Side-chain replacements in a nanobody against a protein-tyrosine-phosphatase

The target is a protein-tyrosine-phosphatase from Planctomycetota: MAADAVCALFVCEGNRHRSPTAEKLYSATPGVAARSAGLSSLARVELTEELLAWADVVFVMEARLEKLVRRRFVLGEKRLICLKIPDDYQFMQPELITVLTERLVPHLGEPK

The starting binder is a nanobody, numbered sequentially rather than by an antibody scheme: QVQLQESGGGLVQPGGSLRLSCAASGFTISNTIMSWVRQAPGEGREWVSDISMDGSDIFYADSVKGRFTIARDNVKNTLYLLMDSLKSDDTAVYYCARVSNIRKSEKNGFEHWGQGTQVTVSS

Predicted complex (target, then binder):
């Protein structure tokens, strides 16, 4: 069988700026299946147990969000990586794209 | 002073249509994602739809896809929600909301809310 894609889940607060930008950056990247979610109850896509089960690796934007995920969900051996990207950016803002790329390339390779 | 004022709600029969408007003052909607959120009686708030700053990205909750259309008129500084094929489950107060842009410490990620407009779908 061909190697399966790495299922990468990006998590921010509202799922409108940071995590959808990361998802879009990797949406056409061979070997990566990208999805995003938010921890707010009014997030565009709310983080769920089902999404966590789908993911091979979870990227959270802030340490506070990492603590919330660990408190609310049973992660087991799930890889959870904090990118330390503050809530200072709009969707697809060039500076956000730059910092996301820099912090994600070591884990997922170059986005396409 | 920032204000969001919804209008266009009312009583409609199942299968009917309504068009909601949200007039913004004190800020320019062209600089922000705008959203519709609804709250049915006795329930929590439910996100309905988002539209990006220039209107190029539009998102809907699964419960309304194919029936609702969000639009913005940046010249009139107004957000719209066209609701078709209304069902009893769509009965709710509908709020427009400004999505927080940056550097805000807020609950749920919204910066400003309107007062809401009641939509009632009843036979």
């Amino acid at each position: 069988m061909a190697a399966d894609a790495v299922c990468a889940l990006f998590v921010c607060e509202g799922n409108r700026h940071r995590s959808p930008t990361a998802e879009k950056l990797y949406s056409a990247t061979p070997g990566v299946a990208a999805r995003s979610a938010g921890l707010s109850s009014l997030a565009r896509v709310e983080l769920t147990e089902e999404l966590l089960a789908w993911a091979d690796v979870v990227f959270v934007m802030e340490a506070r969000l990492e603590k919330l995920v660990r408190r609310r969900f049973v992660l087991g051996e799930k890889r959870l990586i904090c990118l330390k990207i503050p809530d200072d950016y709009q969707f697809m803002q060039p500076e956000l794209i730059t910092v996301l790329t820099e912090r994600l390339v070591p884990h997922l390779g170059e986005p396409k | 002073q920032v204000q969001l004022q919804e209008s266009g709600g009312g009583l409609v029969q199942p299968g009917g249509s309504l068009r909601l408007s949200c007039a913004a003052s004190g800020f320019t909607i062209s600089n922000t994602i705008m959203s519709w959120v609804r709250q049915a009686p006795g329930e929590g708030r439910e996100w309905v739809s988002d539209i990006s700053m220039d209107g190029s990205d539009i998102f809907y909750a699964d419960s309304v896809k194919g029936r609702f259309t969000i639009a913005r008129d940046n010249v009139k500084n107004t957000l719209y929600l066209l609701m078709d094929s209304l069902k009893s489950d769509d009965t709710a107060v509908y709020y427009c909301a400004r999505v927080s842009n940056i550097r805000k410490s807020e609950k749920n990620g919204f910066e400003h809310w309107g007062q809401g407009t009641q939509v009632t779908v009843s036979s």

All structures and binding outcomes here are computed predictions, and none has been measured.

Problem: Is D50W/S100Y/K104Y predicted to reduce the starting design's binding to the target?

Solution: Yes, greatly. The binder's Asp50 originally forms salt bridges with target Arg16 and Arg44, Ser100 makes a backbone hydrogen bond to target His17, and Lys104 grazes target Asp87. The variant cannot be placed reliably. Losing the salt bridges is a plausible cause, although the three replacements are not separated.

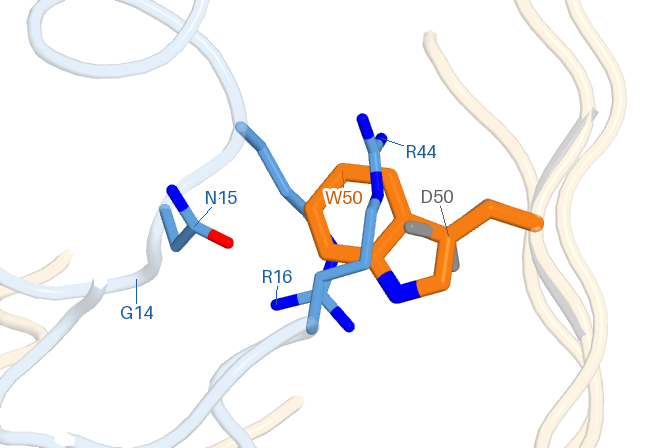
D50W laid onto the earlier pose, with the old side chain gray, the new one orange, and target Gly14, Asn15, Arg16 and Arg44 blue. Dashes in these pictures mark polar contacts in a single prediction; the discussion ignores those that don't recur across predictions.

Problem: Would S35N be expected to hurt the binder's grip on the target?

Solution: Yes, predicted binding weakens sharply. Ser35, in the binder's CDR1, only brushes target Arg16, yet asparagine leaves the binding mode uncertain. So light a contact explains little, but there may be no room for a larger side chain.

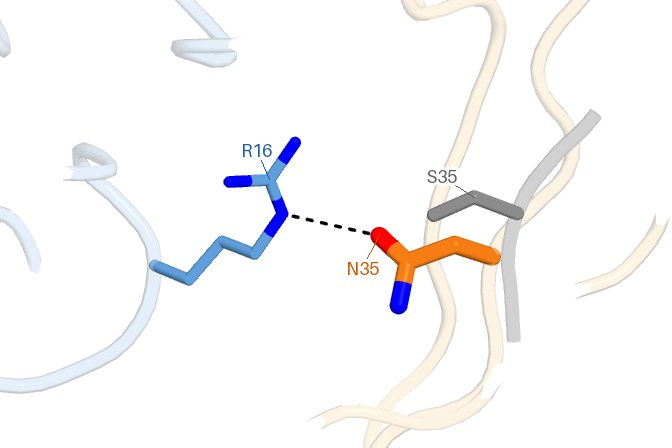
S35N beside target Arg16.

Problem: Does D50E/F59E/N108S give the target a stronger predicted partner than the running best?

Solution: No, a much weaker one, with no dependable pose. Glutamate keeps the charge of binder Asp50 but reaches farther, which may misalign the salt bridges. The binder also gives up Phe59, which rests against target Arg44, and Asn108, which meets target Leu42. Any of these changes could contribute.

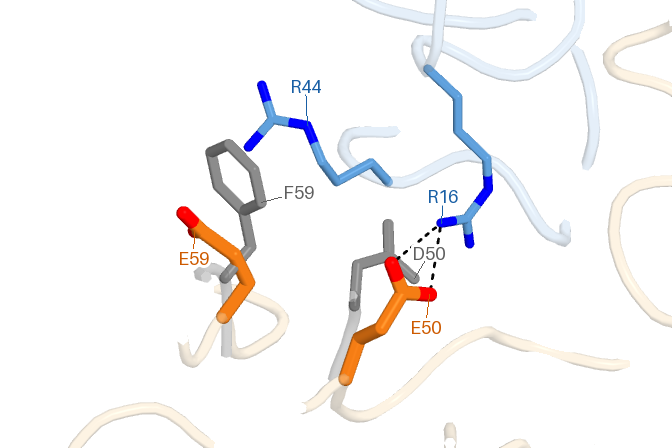
D50E and F59E with target Arg16 and Arg44.

Problem: Would F59D alone make a stronger or a weaker candidate for binding?

Solution: Far weaker, by prediction. The ring of binder Phe59, in CDR2, lies against target Arg44. Aspartate might seem a natural partner for arginine, but no convincing complex emerges, suggesting that this position needs a broad surface more than a negative charge.

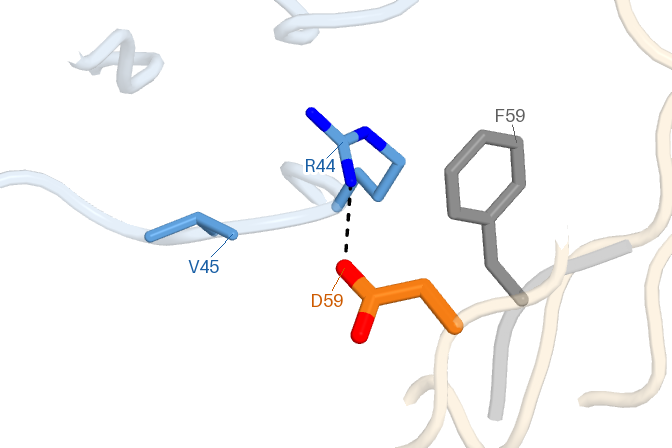
F59D near target Arg44 and Val45.

Problem: Does D50Y compromise modelled binding relative to the running best?

Solution: Yes, severely. Tyrosine is bulky and neutral, so it cannot reproduce the salt bridges from binder Asp50 to target Arg16 and Arg44, and the variant has no settled placement. A compact acid seems to suit this CDR2 position. The starting design remains the running best.

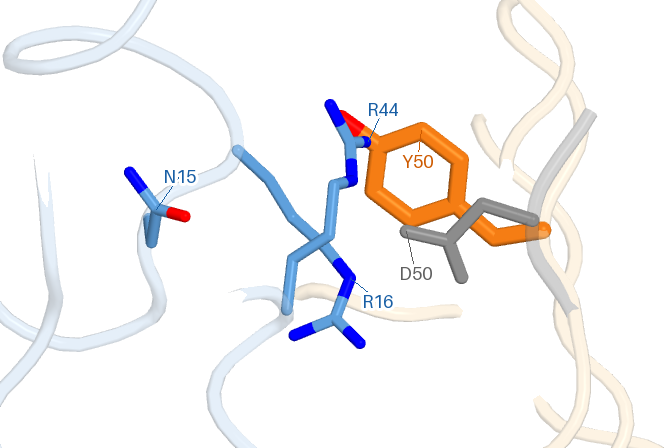
D50Y laid onto the earlier pose, with target Asn15, Arg16 and Arg44.

Problem: Is I102G predicted to be an improvement on the running best?

Solution: Yes, a large one. Ile102, in the binder's CDR3, sits against target Asp88 and Tyr89, whereas glycine only skims Asp87 and Asp88. Meanwhile, binder Asn101 gains packing against target Gln90. Removing a hydrophobic side chain beside two acids, or freeing the backbone, may let the loop settle better. I102G is carried forward.

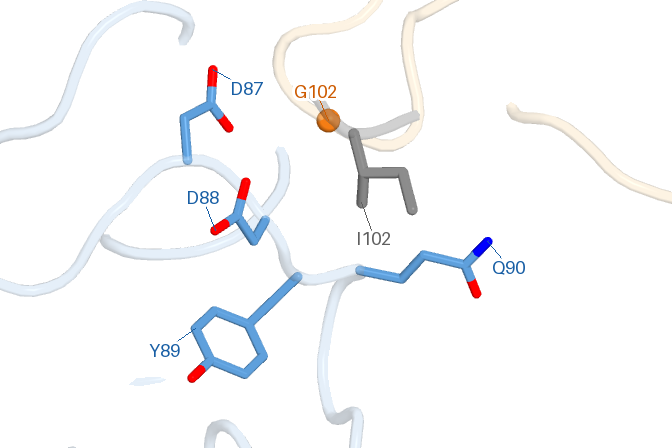
I102G with target Asp87, Asp88, Tyr89 and Gln90.

Problem: Does I33Y/D50Y/R103K reduce predicted binding to the target?

Solution: Yes, by a wide margin. In the running best, Ile33 lightly touches target Arg16, His17 and Arg44, and Arg103 shares a backbone hydrogen bond with target Asp87. The variant's contacts are too uncertain to read. D50Y, already damaging alone, could suffice, so little can be said about the other replacements.

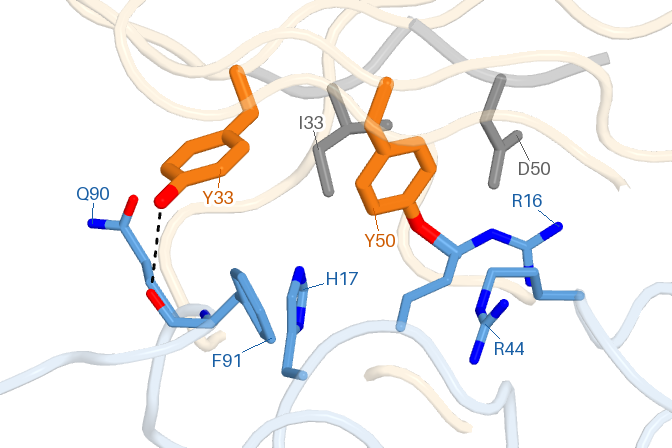
D50Y and I33Y among target residues including Arg16, His17 and Arg44.

Problem: With Gly102 now in the binder, would F59D be expected to hurt its grip?

Solution: Yes, the computed grip is much weaker. The ring that covers target Arg44 is removed, and again no trustworthy pose results. The change in CDR3 evidently does not compensate for this loss in CDR2.

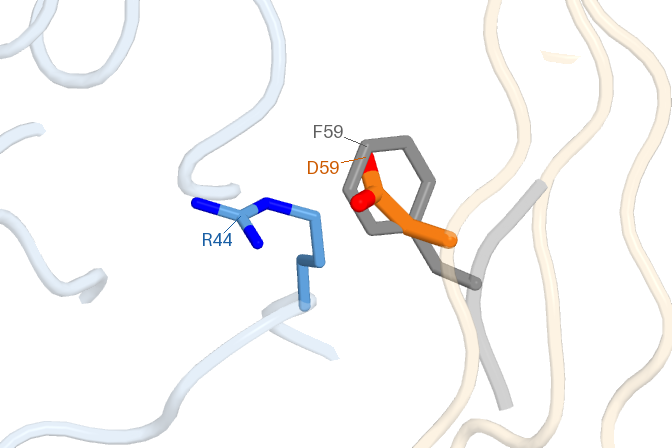
F59D beside target Arg44.

Problem: Is V99Y expected to give the target a stronger partner than the running best?

Solution: Yes, a stronger one in the prediction. Binder Val99 contacts target Arg16, while tyrosine reaches both Arg16 and His17. Binder Ile33 also closes against Arg16, although the backbone bond between binder Arg103 and target Asp87 is lost. An aromatic ring plausibly suits the flat groups of arginine and histidine. V99Y joins I102G in the running best.

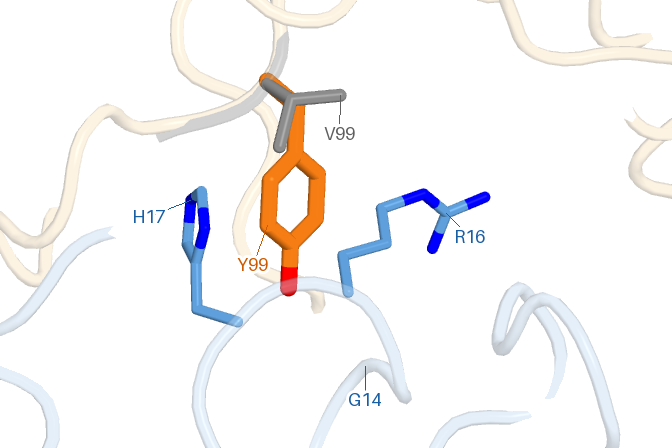
V99Y with target Gly14, Arg16 and His17.

Problem: Would Y99I be a stronger or a weaker candidate for binding the target?

Solution: Much weaker, as modelled. Isoleucine still meets target Arg16 but loses His17, and binder Ile33 no longer presses on Arg16. Like valine, isoleucine branches near the backbone and seems to lack the reach to cover both target residues.

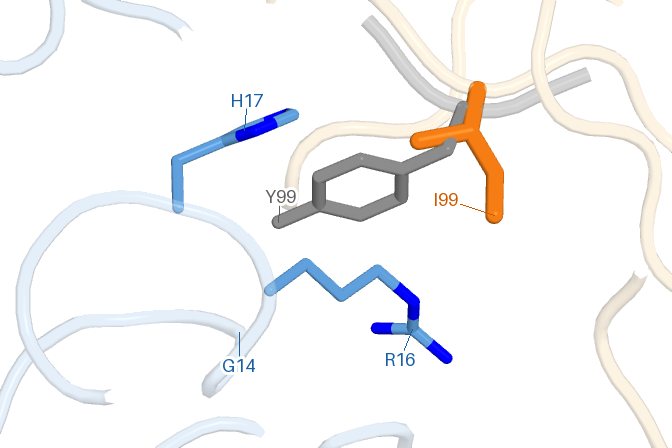
Y99I with target Gly14, Arg16 and His17.

Problem: Does I33S compromise computed binding relative to the running best?

Solution: Yes, heavily. Binder Ile33 nestles against target Arg16 and His17, whereas serine retains only a faint touch on His17. The backbone hydrogen bond from binder Ser100 to His17 also disappears. Binder Asn101 gains contact with target Asp88, apparently too little to offset the missing nonpolar bulk.

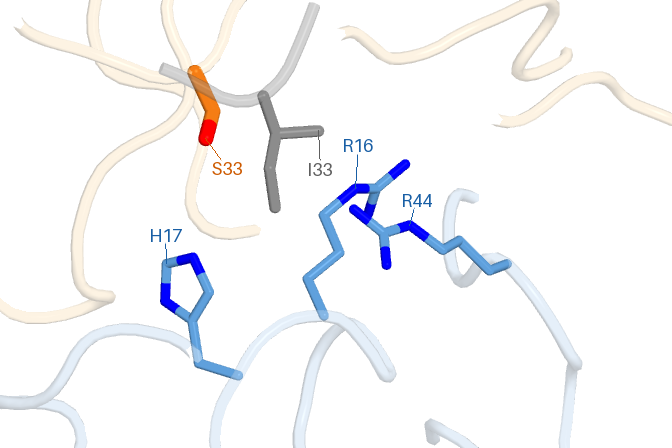
I33S with target Arg16, His17 and Arg44.

Problem: Is N101D/K104Y/K107N predicted to improve on the running best?

Solution: No, it is a step backward. Binder position 101 trades packing against target Gln90 for a backbone hydrogen bond to it. Position 104 has no lasting contact either way, and 107 loses a glancing one with target Glu13. Binder Asn108 gains packing and a hydrogen bond with target Ser40. These contacts do not explain the decline, though a more negative CDR3 may be unwelcome near the target's acids.

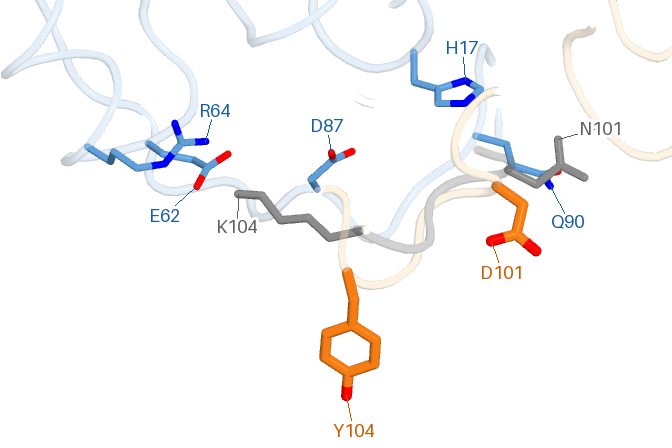
N101D and K104Y with target His17, Glu62, Arg64, Asp87 and Gln90.

Problem: Is F59M expected to reduce binding to the target?

Solution: Yes, the predicted drop is large. Methionine lies against target Arg44, as phenylalanine does, and binder Gly102 even gains a backbone hydrogen bond with target Asp88, so the contacts give no clear reason. Taken with the acidic replacements, this suggests that position 59 benefits from an aromatic face against the arginine.

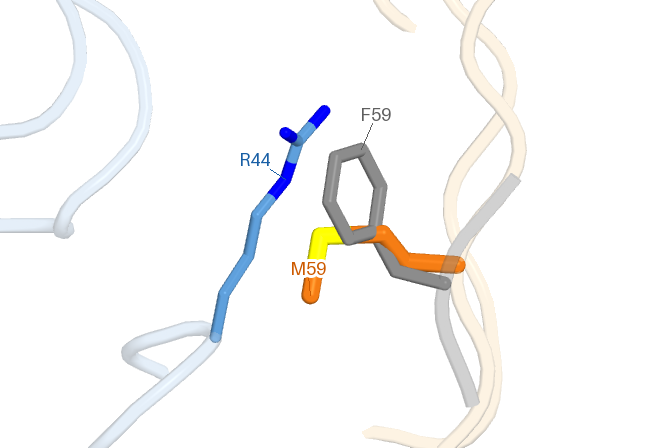
F59M beside target Arg44.

Problem: Would F110E loosen the binder's modelled hold on the target?

Solution: Yes, drastically. Phe110, in the binder's CDR3, touches both target Arg16 and Leu42, and with glutamate the binder finds no reliable position. An acid could in principle pair with the arginine, but it is probably a poor neighbor for the leucine.

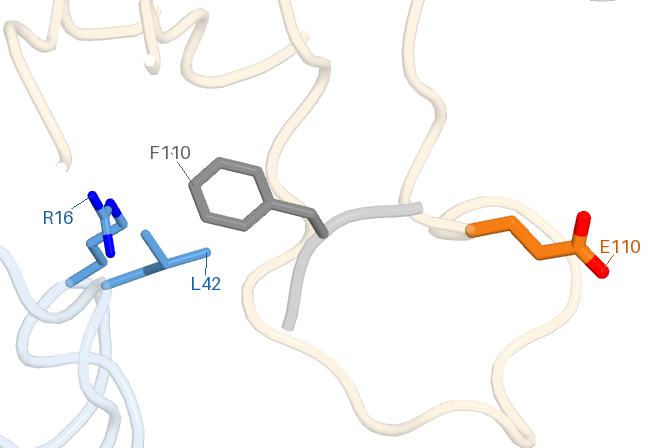
F110E laid onto the earlier pose, with target Arg16 and Leu42.

Problem: Does I33T/D50Y/G102R offer the target a stronger predicted partner than the running best?

Solution: No, a far weaker one, whose placement is unresolved. The binder loses its salt bridges to target Arg16 and Arg44, shrinks the side chain against Arg16 and His17, and adds bulk beside target Asp87 and Asp88. Because D50Y is harmful alone, this design cannot show whether arginine suits position 102.

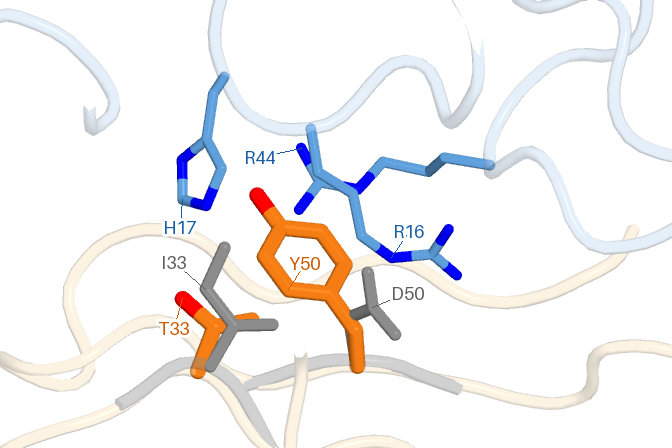
D50Y and I33T laid onto the earlier pose, with target Arg16, His17 and Arg44.

Problem: Would T32S/M53P/N101P make a stronger or a weaker candidate for binding?

Solution: Stronger, the prediction suggests. Binder Pro101 rests against target Asp88, Tyr89 and Gln90, where asparagine packs only against Gln90. Binder position 32 still makes no stable contact, and 53 still just grazes Gln90. New backbone hydrogen bonds join binder Asn31 to target Gln90 and binder Gly102 to target Asp87, while that from binder Ser100 to target His17 is lost. Proline may steady the loop, but no replacement is isolated. All three are carried forward.

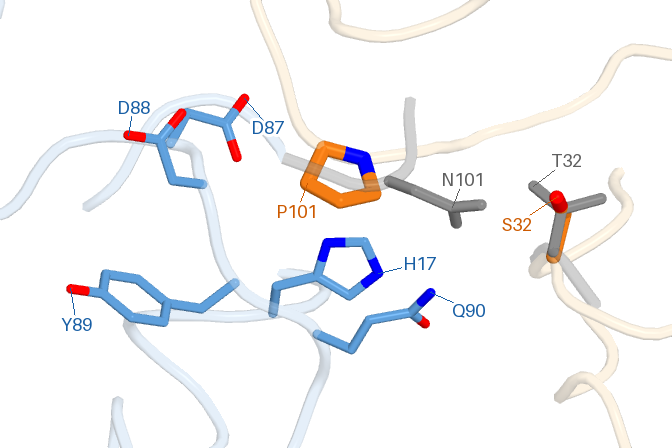
N101P and T32S, with the earlier binder laid onto the variant's pose, near target His17, Asp87, Asp88, Tyr89 and Gln90.

The best design overall carries T32S/M53P/V99Y/N101P/I102G and is predicted to bind far better than the start, with a confidently modelled interface: QVQLQESGGGLVQPGGSLRLSCAASGFTISNSIMSWVRQAPGEGREWVSDISPDGSDIFYADSVKGRFTIARDNVKNTLYLLMDSLKSDDTAVYYCARYSPGRKSEKNGFEHWGQGTQVTVSS

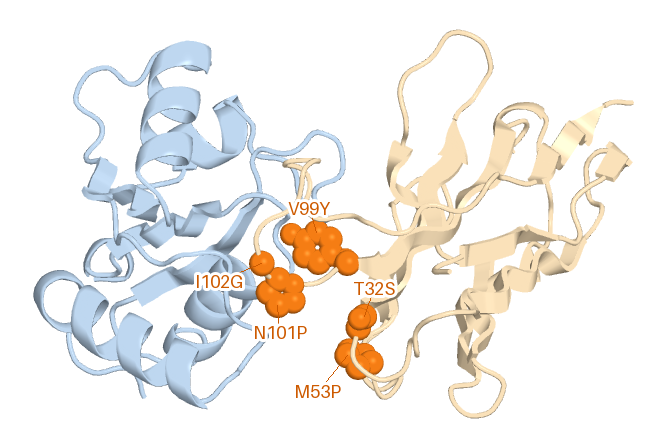
The whole final complex, with the target pale blue, the binder pale orange, and side chains that differ from the start as orange spheres.

The predictions favor a binder that surrounds target Arg16 and Arg44 with one short acid and several aromatic rings. Binder Asp50 pairs with both arginines, Phe59 covers Arg44, Tyr99 spans target Gly14, Arg16 and His17, and Phe110 links Arg16 to target Leu42. Nearby, the binder fares best with nonpolar Ile33 and small Ser35. Its Asn108 and framework residues Arg45, Trp47 and Trp113 also contact Leu42, though none is tested alone.

Against the target loop from Asp87 to Gln90, the predictions favor compact binder residues: Gly102 and, as part of a joint replacement, Pro101. They disfavor a bulky neutral residue at binder position 50, an acid or methionine at 59, glutamate at 110, a branched aliphatic residue at 99, serine at 33 and asparagine at 35. Even beside the target's arginines, exchanging an aromatic ring for a negative charge is predicted to weaken binding.